The target is a winged helix-turn-helix transcriptional regulator from Bacteroides, possibly just one domain of it: MFTVIFKRGISIKNDTVNDTVNSKEQEVLNIIKQYPGLNSSKIAGLIGKSVPTAKRYLNSLVKLGLIEFRGAQKTGGYYLV

The starting binder is a nanobody (VHH): QVQLQESGGGLVQPGGSLRLSCSASGSGFIFARMGWYRQALGKQRELVANIYRLGITNYIDSVKGRFTISRDNAKNMVYLQMNSLKPEDTAVYFCNALAFEYGSDSPPEDYWGQGTQVTVSS

Modelled complex:
Amino acid sequence: MFTVIFKRGISIKNDTVNDTVNSKEQEVLNIIKQYPGLNSSKIAGLIGKSVPTAKRYLNSLVKLGLIEFRGAQKTGGYYLV
Amino acid sequence: QVQLQESGGGLVQPGGSLRLSCSASGSGFIFARMGWYRQALGKQRELVANIYRLGITNYIDSVKGRFTISRDNAKNMVYLQMNSLKPEDTAVYFCNALAFEYGSDSPPEDYWGQGTQVTVSS
């Protein structure tokens, strides 16, 4: 599955290495792929991190253009772009 | 709604082993973290071990090397293998889960089982 957007230097055949996305951010991407529409609190619970830590990963992925938040703050969630 | 059901408690001699199991049910729920707490008579409930859906584990120091937590995400089961049991491990063991309903705007909440007694006595 190639829903993770190709970046310079990323190899898709061995998806365990992504020079623009660290291993924690890759876990968050995988969660969003499996469960579109989760908010930051639910993602934090799945990865075993605090909400602020999860938001930091999410913000990084948003800045990279890999995910986006959709909907109202209370009822919305994260989706792959 | 969510239901947690423990099994595997009992009476065992010091040095013995027990395996606790907990089945979590709840249509549409995702169980983000599952684990075990224990409460000895006259004491506060304390964490024993927990495990996140992605496999990250935590243990209190007094059980490290003796207890092993694992989970089966397909069956929504969590297990506690308790080896080298000591009298001080005697307690009611409660299954716990942090869970949320997929598609709901409700936050994750903690759910608890009824508890299963573990008694380590000669």

The site comprises the target's helical residues Glu27, Ile31, Gln34, Ser41, Lys42, Gly45, Leu46 and Ile47, and its loop residues Tyr35, Pro36, Leu38, Gly48, Lys49 and Thr75. All three CDRs of the nanobody reach it. Numbering runs sequentially along each chain and follows no antibody scheme. Every structure and outcome here is computed, and none is measured.

## Trial 1: I56T/T57A/Y102R

The I56T/T57A/Y102R variant is examined, and the predicted result is a loss of binding relative to the starting design.

Beforehand, the binder's CDR3 residue Tyr102 rests against target Tyr35 and Leu38 and hydrogen-bonds to the backbone of Pro36. In CDR2, Ile56 only grazes target Ile47, and Thr57 has no stable contact. The variant cannot be placed reliably on the target. Tyr102 has the most to lose, but this trial cannot separate the mutations.

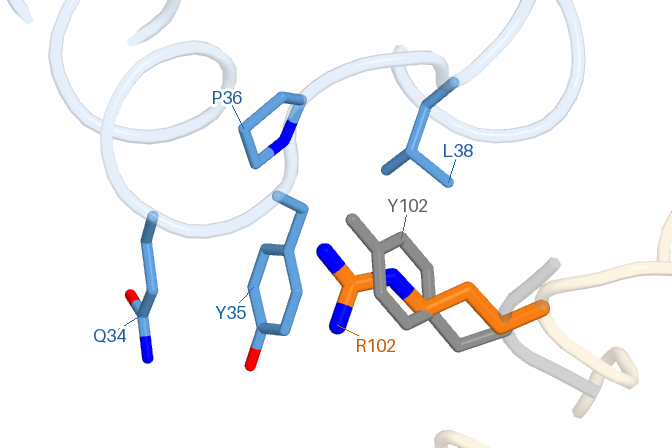
Y102R is shown near target Gln34, Tyr35, Pro36 and Leu38, with the old side chain gray, the new one orange and the target's residues blue. Dashes in these pictures mark polar contacts in a single prediction; the text counts only contacts that most of the models share.

## Trial 2: I30L

With I30L, the binder is expected to bind more tightly, and this becomes the best design so far.

Both side chains at this CDR1 position lean on target Tyr35, so the contacts do not explain the gain. Leucine branches farther from the backbone than isoleucine, which may let it fit the ring better.

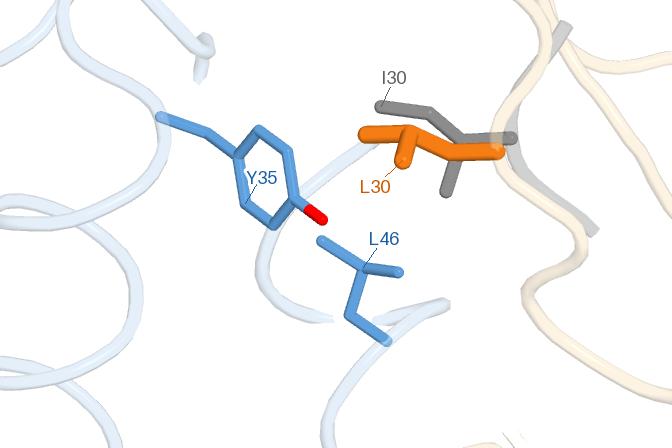
I30L is shown beside target Tyr35 and Leu46.

## Trial 3: I56R/F100I/Y102N

I56R/F100I/Y102N is a large predicted loss for binding.

In the best design so far, the binder's Phe100 lies against target Leu38, Lys42 and Leu46, Tyr102 covers Tyr35 and Leu38, and Ile56 merely brushes Ile47, Gly48 and Lys49. No dependable binding geometry emerges for the variant. Removing both CDR3 rings plausibly strips away much of the hydrophobic contact, though no mutation is isolated.

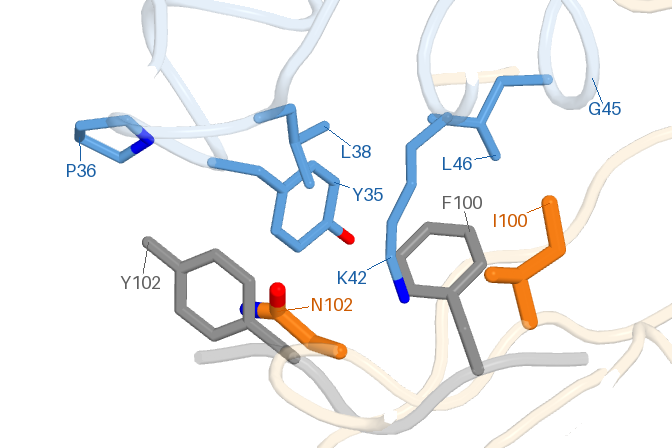
F100I and Y102N are shown with target Tyr35, Pro36, Leu38, Lys42, Gly45 and Leu46.

## Trial 4: A32Q

The mutation A32Q is made in CDR1, and the computed outcome for binding is a decline.

Glutamine touches target Gly45 and Leu46 just as alanine does, and the binder's Ile56 even gains contact with target Lys49. The contacts alone therefore do not account for the decline. A longer, polar side chain may be awkward where a methyl group sits close against the helix.

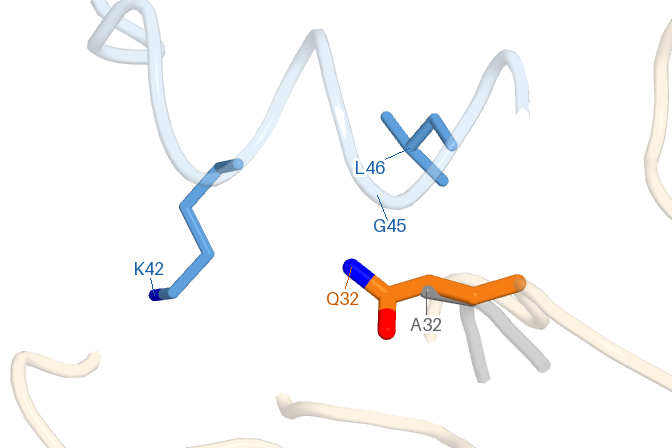
A32Q is shown near target Lys42, Gly45 and Leu46.

## Trial 5: D105Q

The D105Q variant is set against the best design so far, and its predicted binding is about the same. It is not kept.

The binder's Asp105, in CDR3, only skims target Lys42 and Thr75, while glutamine settles against Thr75. The negative charge appears dispensable, despite the nearby lysine.

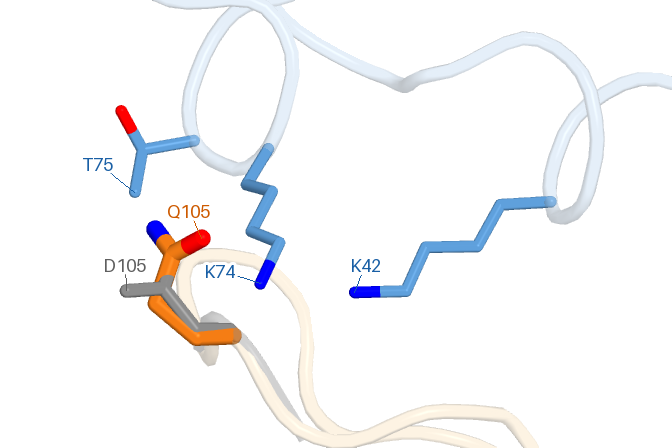
D105Q is shown with target Lys42, Lys74 and Thr75.

## Trial 6: Y102R

Y102R is examined alone, and the predicted result is a large loss of binding.

Tyrosine offers a broad ring to target Tyr35 and Leu38, along with a hydrogen bond to the Pro36 backbone. With arginine, the complex has no trustworthy arrangement. Arginine can also donate hydrogen bonds, but its flexible, charged chain probably cannot reproduce this fit. This mutation could by itself account for the loss in trial 1.

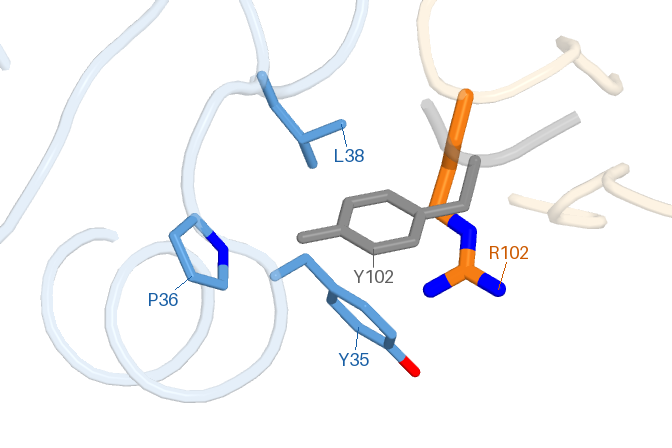
Y102R is shown beside target Tyr35, Pro36 and Leu38.

## Trial 7: P108M

With P108M, tighter binding is expected, and the mutation is carried forward.

The binder's Pro108, in CDR3, contacts target Lys42. Methionine keeps that contact and extends to Gly45. A longer nonpolar side chain may cover the helix better, since much of a lysine is hydrocarbon. Replacing proline may also free the loop's backbone.

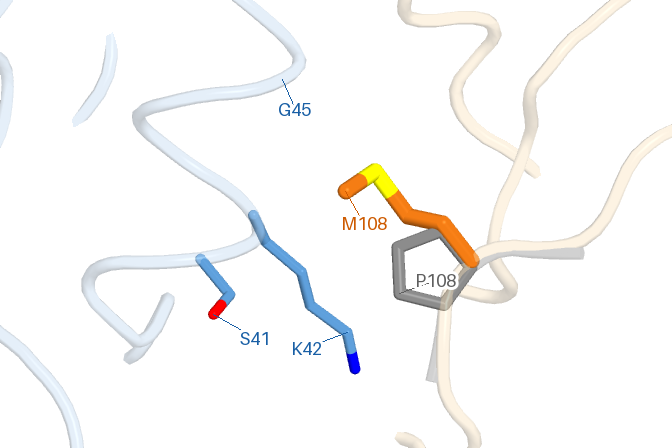
P108M is shown with target Ser41, Lys42 and Gly45.

## Trial 8: S106M

S106M is roughly binding-neutral in the prediction and is not adopted.

Serine and methionine at this CDR3 position both hydrogen-bond to target Lys42 through their backbone. The side chain takes no part in that bond, which probably explains the tolerance.

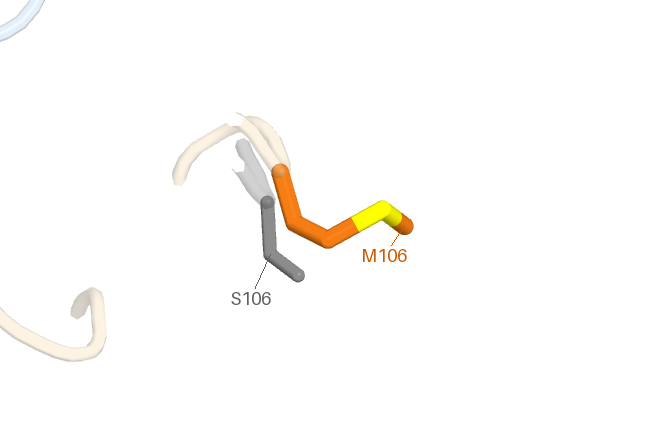
S106M is shown with no target residue close enough to be drawn.

## Trial 9: R53V/Y102R/M108E

The mutations R53V/Y102R/M108E are made together, and the computed outcome for binding is a steep decline.

Beforehand, the binder's CDR2 residue Arg53 touches target Leu46, Tyr102 engages Tyr35, Pro36 and Leu38, and Met108 meets Lys42 and Gly45. The variant's position on the target is uncertain. Because Y102R is so damaging alone, we learn little about the other two mutations.

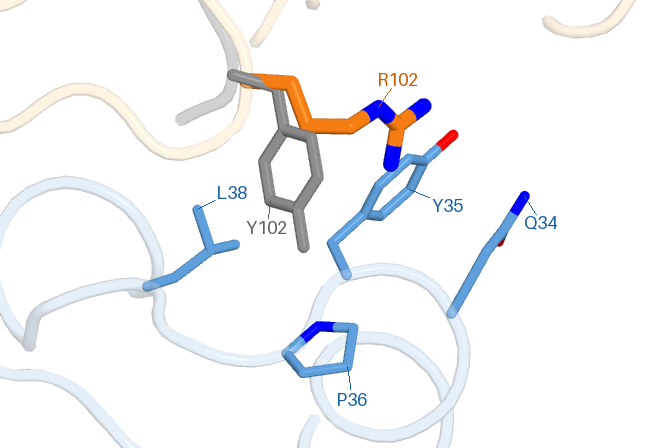
Y102R is shown near target Gln34, Tyr35, Pro36 and Leu38, with the variant laid onto the earlier design's pose.

## Trial 10: M108L

Set against the best design so far, the M108L variant is essentially indistinguishable in predicted binding, so methionine stays.

Leucine keeps the contact with target Lys42 but does not reach Gly45. This refines our reading of trial 7: touching Gly45 is probably not the source of that gain. Better coverage of Lys42, or the removal of proline, would fit both results.

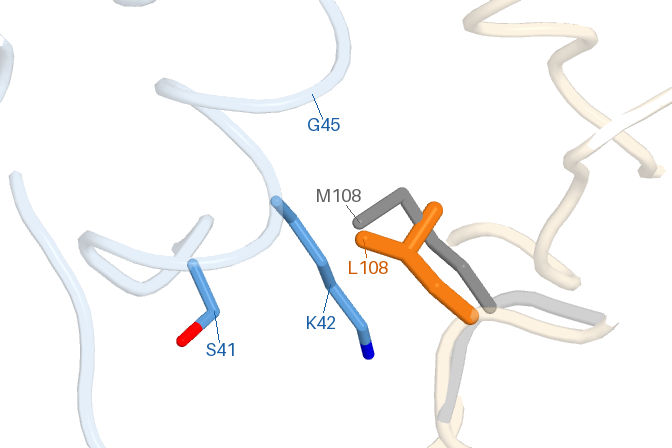
M108L is shown with target Ser41, Lys42 and Gly45.

## Trial 11: R53F/I56R/D105Q

For the R53F/I56R/D105Q variant, the predicted result is a gain in binding, and all three mutations are kept.

Where the binder's Arg53 touches only target Leu46, phenylalanine spreads across Ile31, Tyr35 and Leu46, a hydrophobic patch suited to a ring. Arg56 replaces a glancing contact with a hydrogen bond to the backbone of target Gly48, although it brings a positive charge close to Lys49. Gln105 keeps the contact with target Thr75 and adds a hydrogen bond to its backbone. The binder's Leu30 also reaches target Leu46.

D105Q was neutral alone in an earlier background, which points toward the CDR2 pair without establishing either one as the cause.

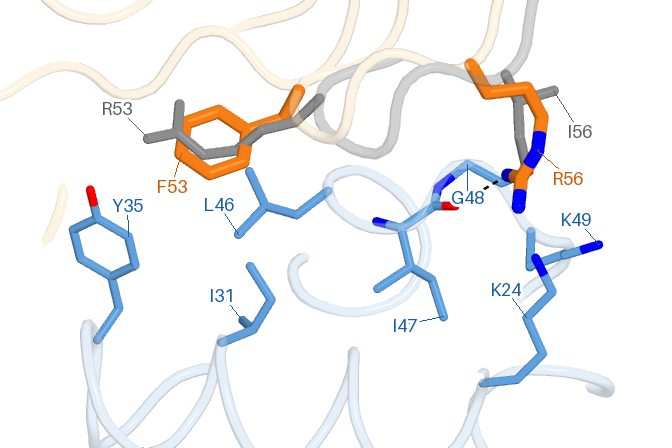
R53F and I56R are shown with target Lys24, Ile31, Tyr35, Leu46, Ile47, Gly48 and Lys49.

## Trial 12: L30H

With L30H, the binder is expected to bind far less tightly.

Leucine contacts target Tyr35 and Leu46, whereas histidine retains only Tyr35. A new contact between the binder's Leu54 and target Ile31 does not compensate. Isoleucine also touches just Tyr35, so the missing contact may be only part of the story: a rigid, polar ring probably suits this hydrophobic spot poorly.

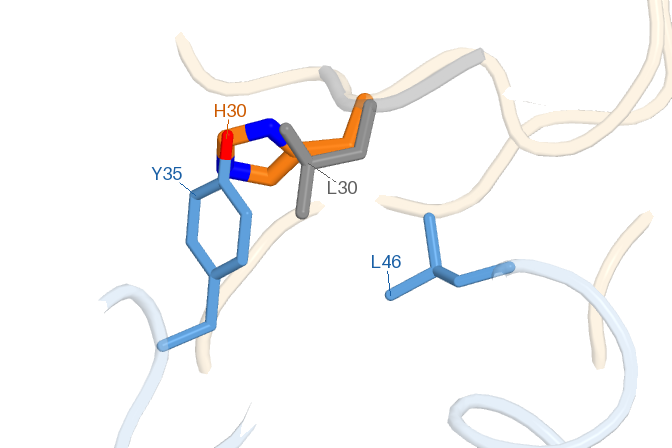
L30H is shown beside target Tyr35 and Leu46.

## Trial 13: L30W/Y102W

L30W/Y102W is a large loss for predicted binding.

The binder's Leu30 and Tyr102 both lie against target Tyr35, with Leu30 also on Leu46 and Tyr102 on Leu38 and the Pro36 backbone. The variant yields no reliable model of the complex. Two bulky tryptophans may crowd Tyr35, and the tyrosine hydroxyl is gone, but neither mutation can be blamed individually.

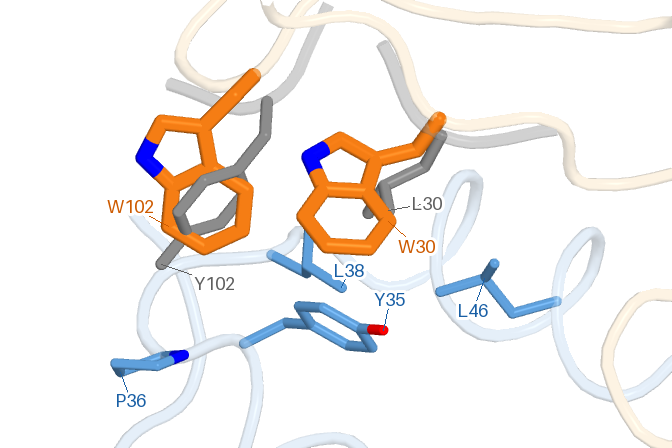
Y102W and L30W are shown with target Tyr35, Pro36, Leu38 and Leu46.

## Trial 14: L54A/Q105I

The mutations L54A/Q105I are made, and the computed outcome for binding is an improvement. Both are carried forward.

The binder's Leu54, in CDR2, touches target Glu27 and Ile47. Alanine gives up Glu27 and keeps Ile47, and the backbones of both Ala54 and Phe53 now hydrogen-bond to the backbone of target Leu46. The smaller side chain may let CDR2 sit closer to the helix. Ile105 stays against target Thr75 without glutamine's hydrogen bond, and the binder's Leu30 loses contact with target Leu46. The gain belongs to the pair.

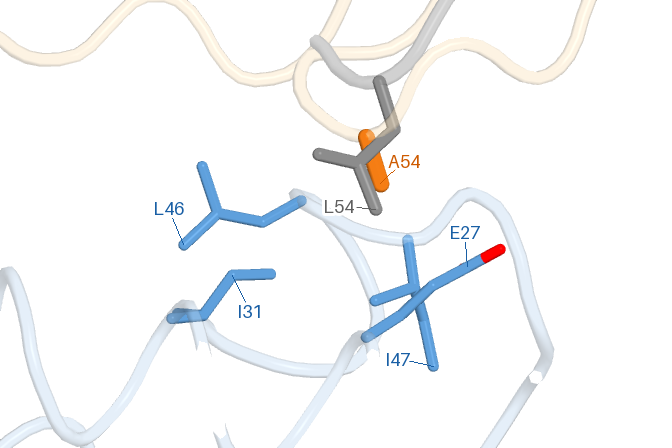
L54A is shown with target Glu27, Ile31, Leu46 and Ile47.

## Trial 15: F100N

Set against the best design so far, the F100N variant is far inferior in predicted binding.

Asparagine trades the ring's contacts with target Leu38, Lys42 and Leu46 for a hydrogen bond to Lys42. The binder's other contacts shift as well. The backbones of Glu101 and Tyr102 gain bonds to target Lys42 while Ser106 loses its own, Met108 leaves target Gly45, and Leu30 reaches target Leu38. The new hydrogen bonds apparently cannot replace the hydrophobic surface that phenylalanine buries.

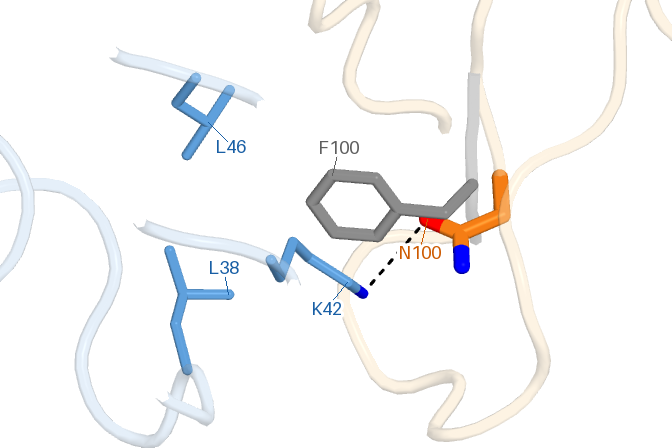
F100N is shown with target Leu38, Lys42 and Leu46.

## Trial 16: A32Q/F100W/Y102L

For the A32Q/F100W/Y102L variant, the predicted result is a large loss of binding.

The binder's Gln32 keeps alanine's contacts and adds a hydrogen bond to the backbone of target Gly45. Trp100 retains target Lys42 and Leu46 but misses Leu38, while Leu102 keeps only Tyr35, losing Leu38 and the bond to Pro36. Although the binder's Leu30 regains target Leu46, Ser104 and Ser106 release Lys42, and Ile105 leaves Thr75. CDR3 seems to lose much of its hold, though the mutations cannot be weighed separately.

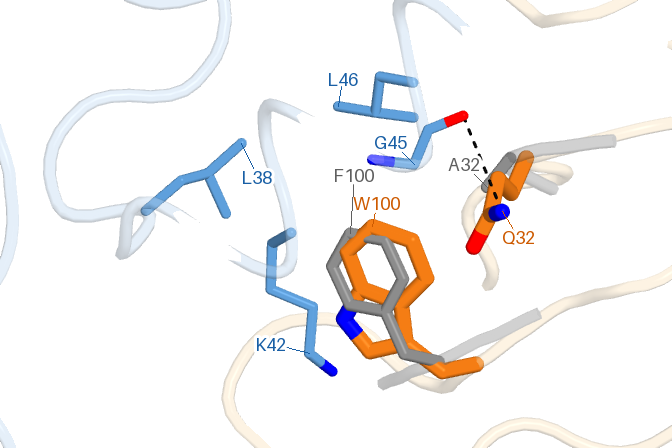
F100W and A32Q are shown with target Leu38, Lys42, Gly45 and Leu46.

## What this target wants

The best design overall comes from trial 14 and carries I30L/R53F/L54A/I56R/D105I/P108M. Its interface is modelled with confidence, and it is predicted to bind far better than the starting nanobody.

Its sequence is: QVQLQESGGGLVQPGGSLRLSCSASGSGFLFARMGWYRQALGKQRELVANIYFAGRTNYIDSVKGRFTISRDNAKNMVYLQMNSLKPEDTAVYFCNALAFEYGSISPMEDYWGQGTQVTVSS

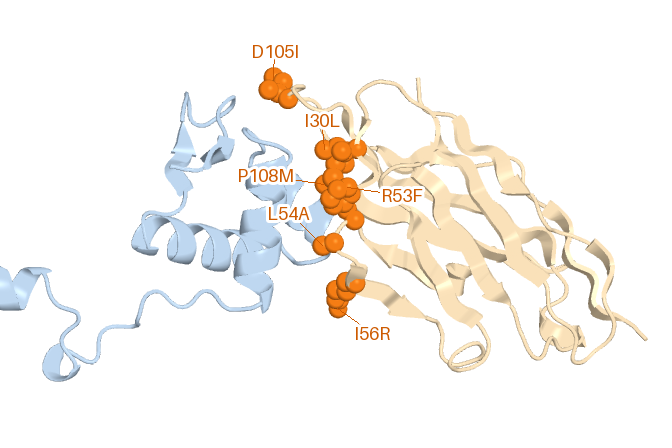
The whole final complex is shown with the target pale blue, the binder pale orange and the side chains that differ from the start as orange spheres.

The predictions favor covering the target's Tyr35, Leu38, Leu46 and Lys42 with well-fitted, largely nonpolar side chains. The binder's Phe100 and Tyr102 appear to carry this interface, since every variant that replaces either one fares worse. Leucine is the preferred residue among those tried at binder position 30, small alanine suits position 32, and methionine or leucine serves at 108.

In CDR2, the predictions favor Phe53 on the hydrophobic patch, Ala54 with backbone bonding to target Leu46, and Arg56 reaching the Gly48 backbone, although these gains come only in combinations. Binder positions 105 and 106 look more permissive, with the former lying by target Thr75 and the latter holding Lys42 through its backbone.

The substitutions to avoid are those the predictions penalize alone: histidine at binder position 30, glutamine at 32, asparagine at 100 and arginine at 102. Tryptophan at 30, 100 or 102 is suspect too, though it is tried only alongside other mutations. On this surface, the predictions favor keeping a close hydrophobic fit over trading it for an extra hydrogen bond.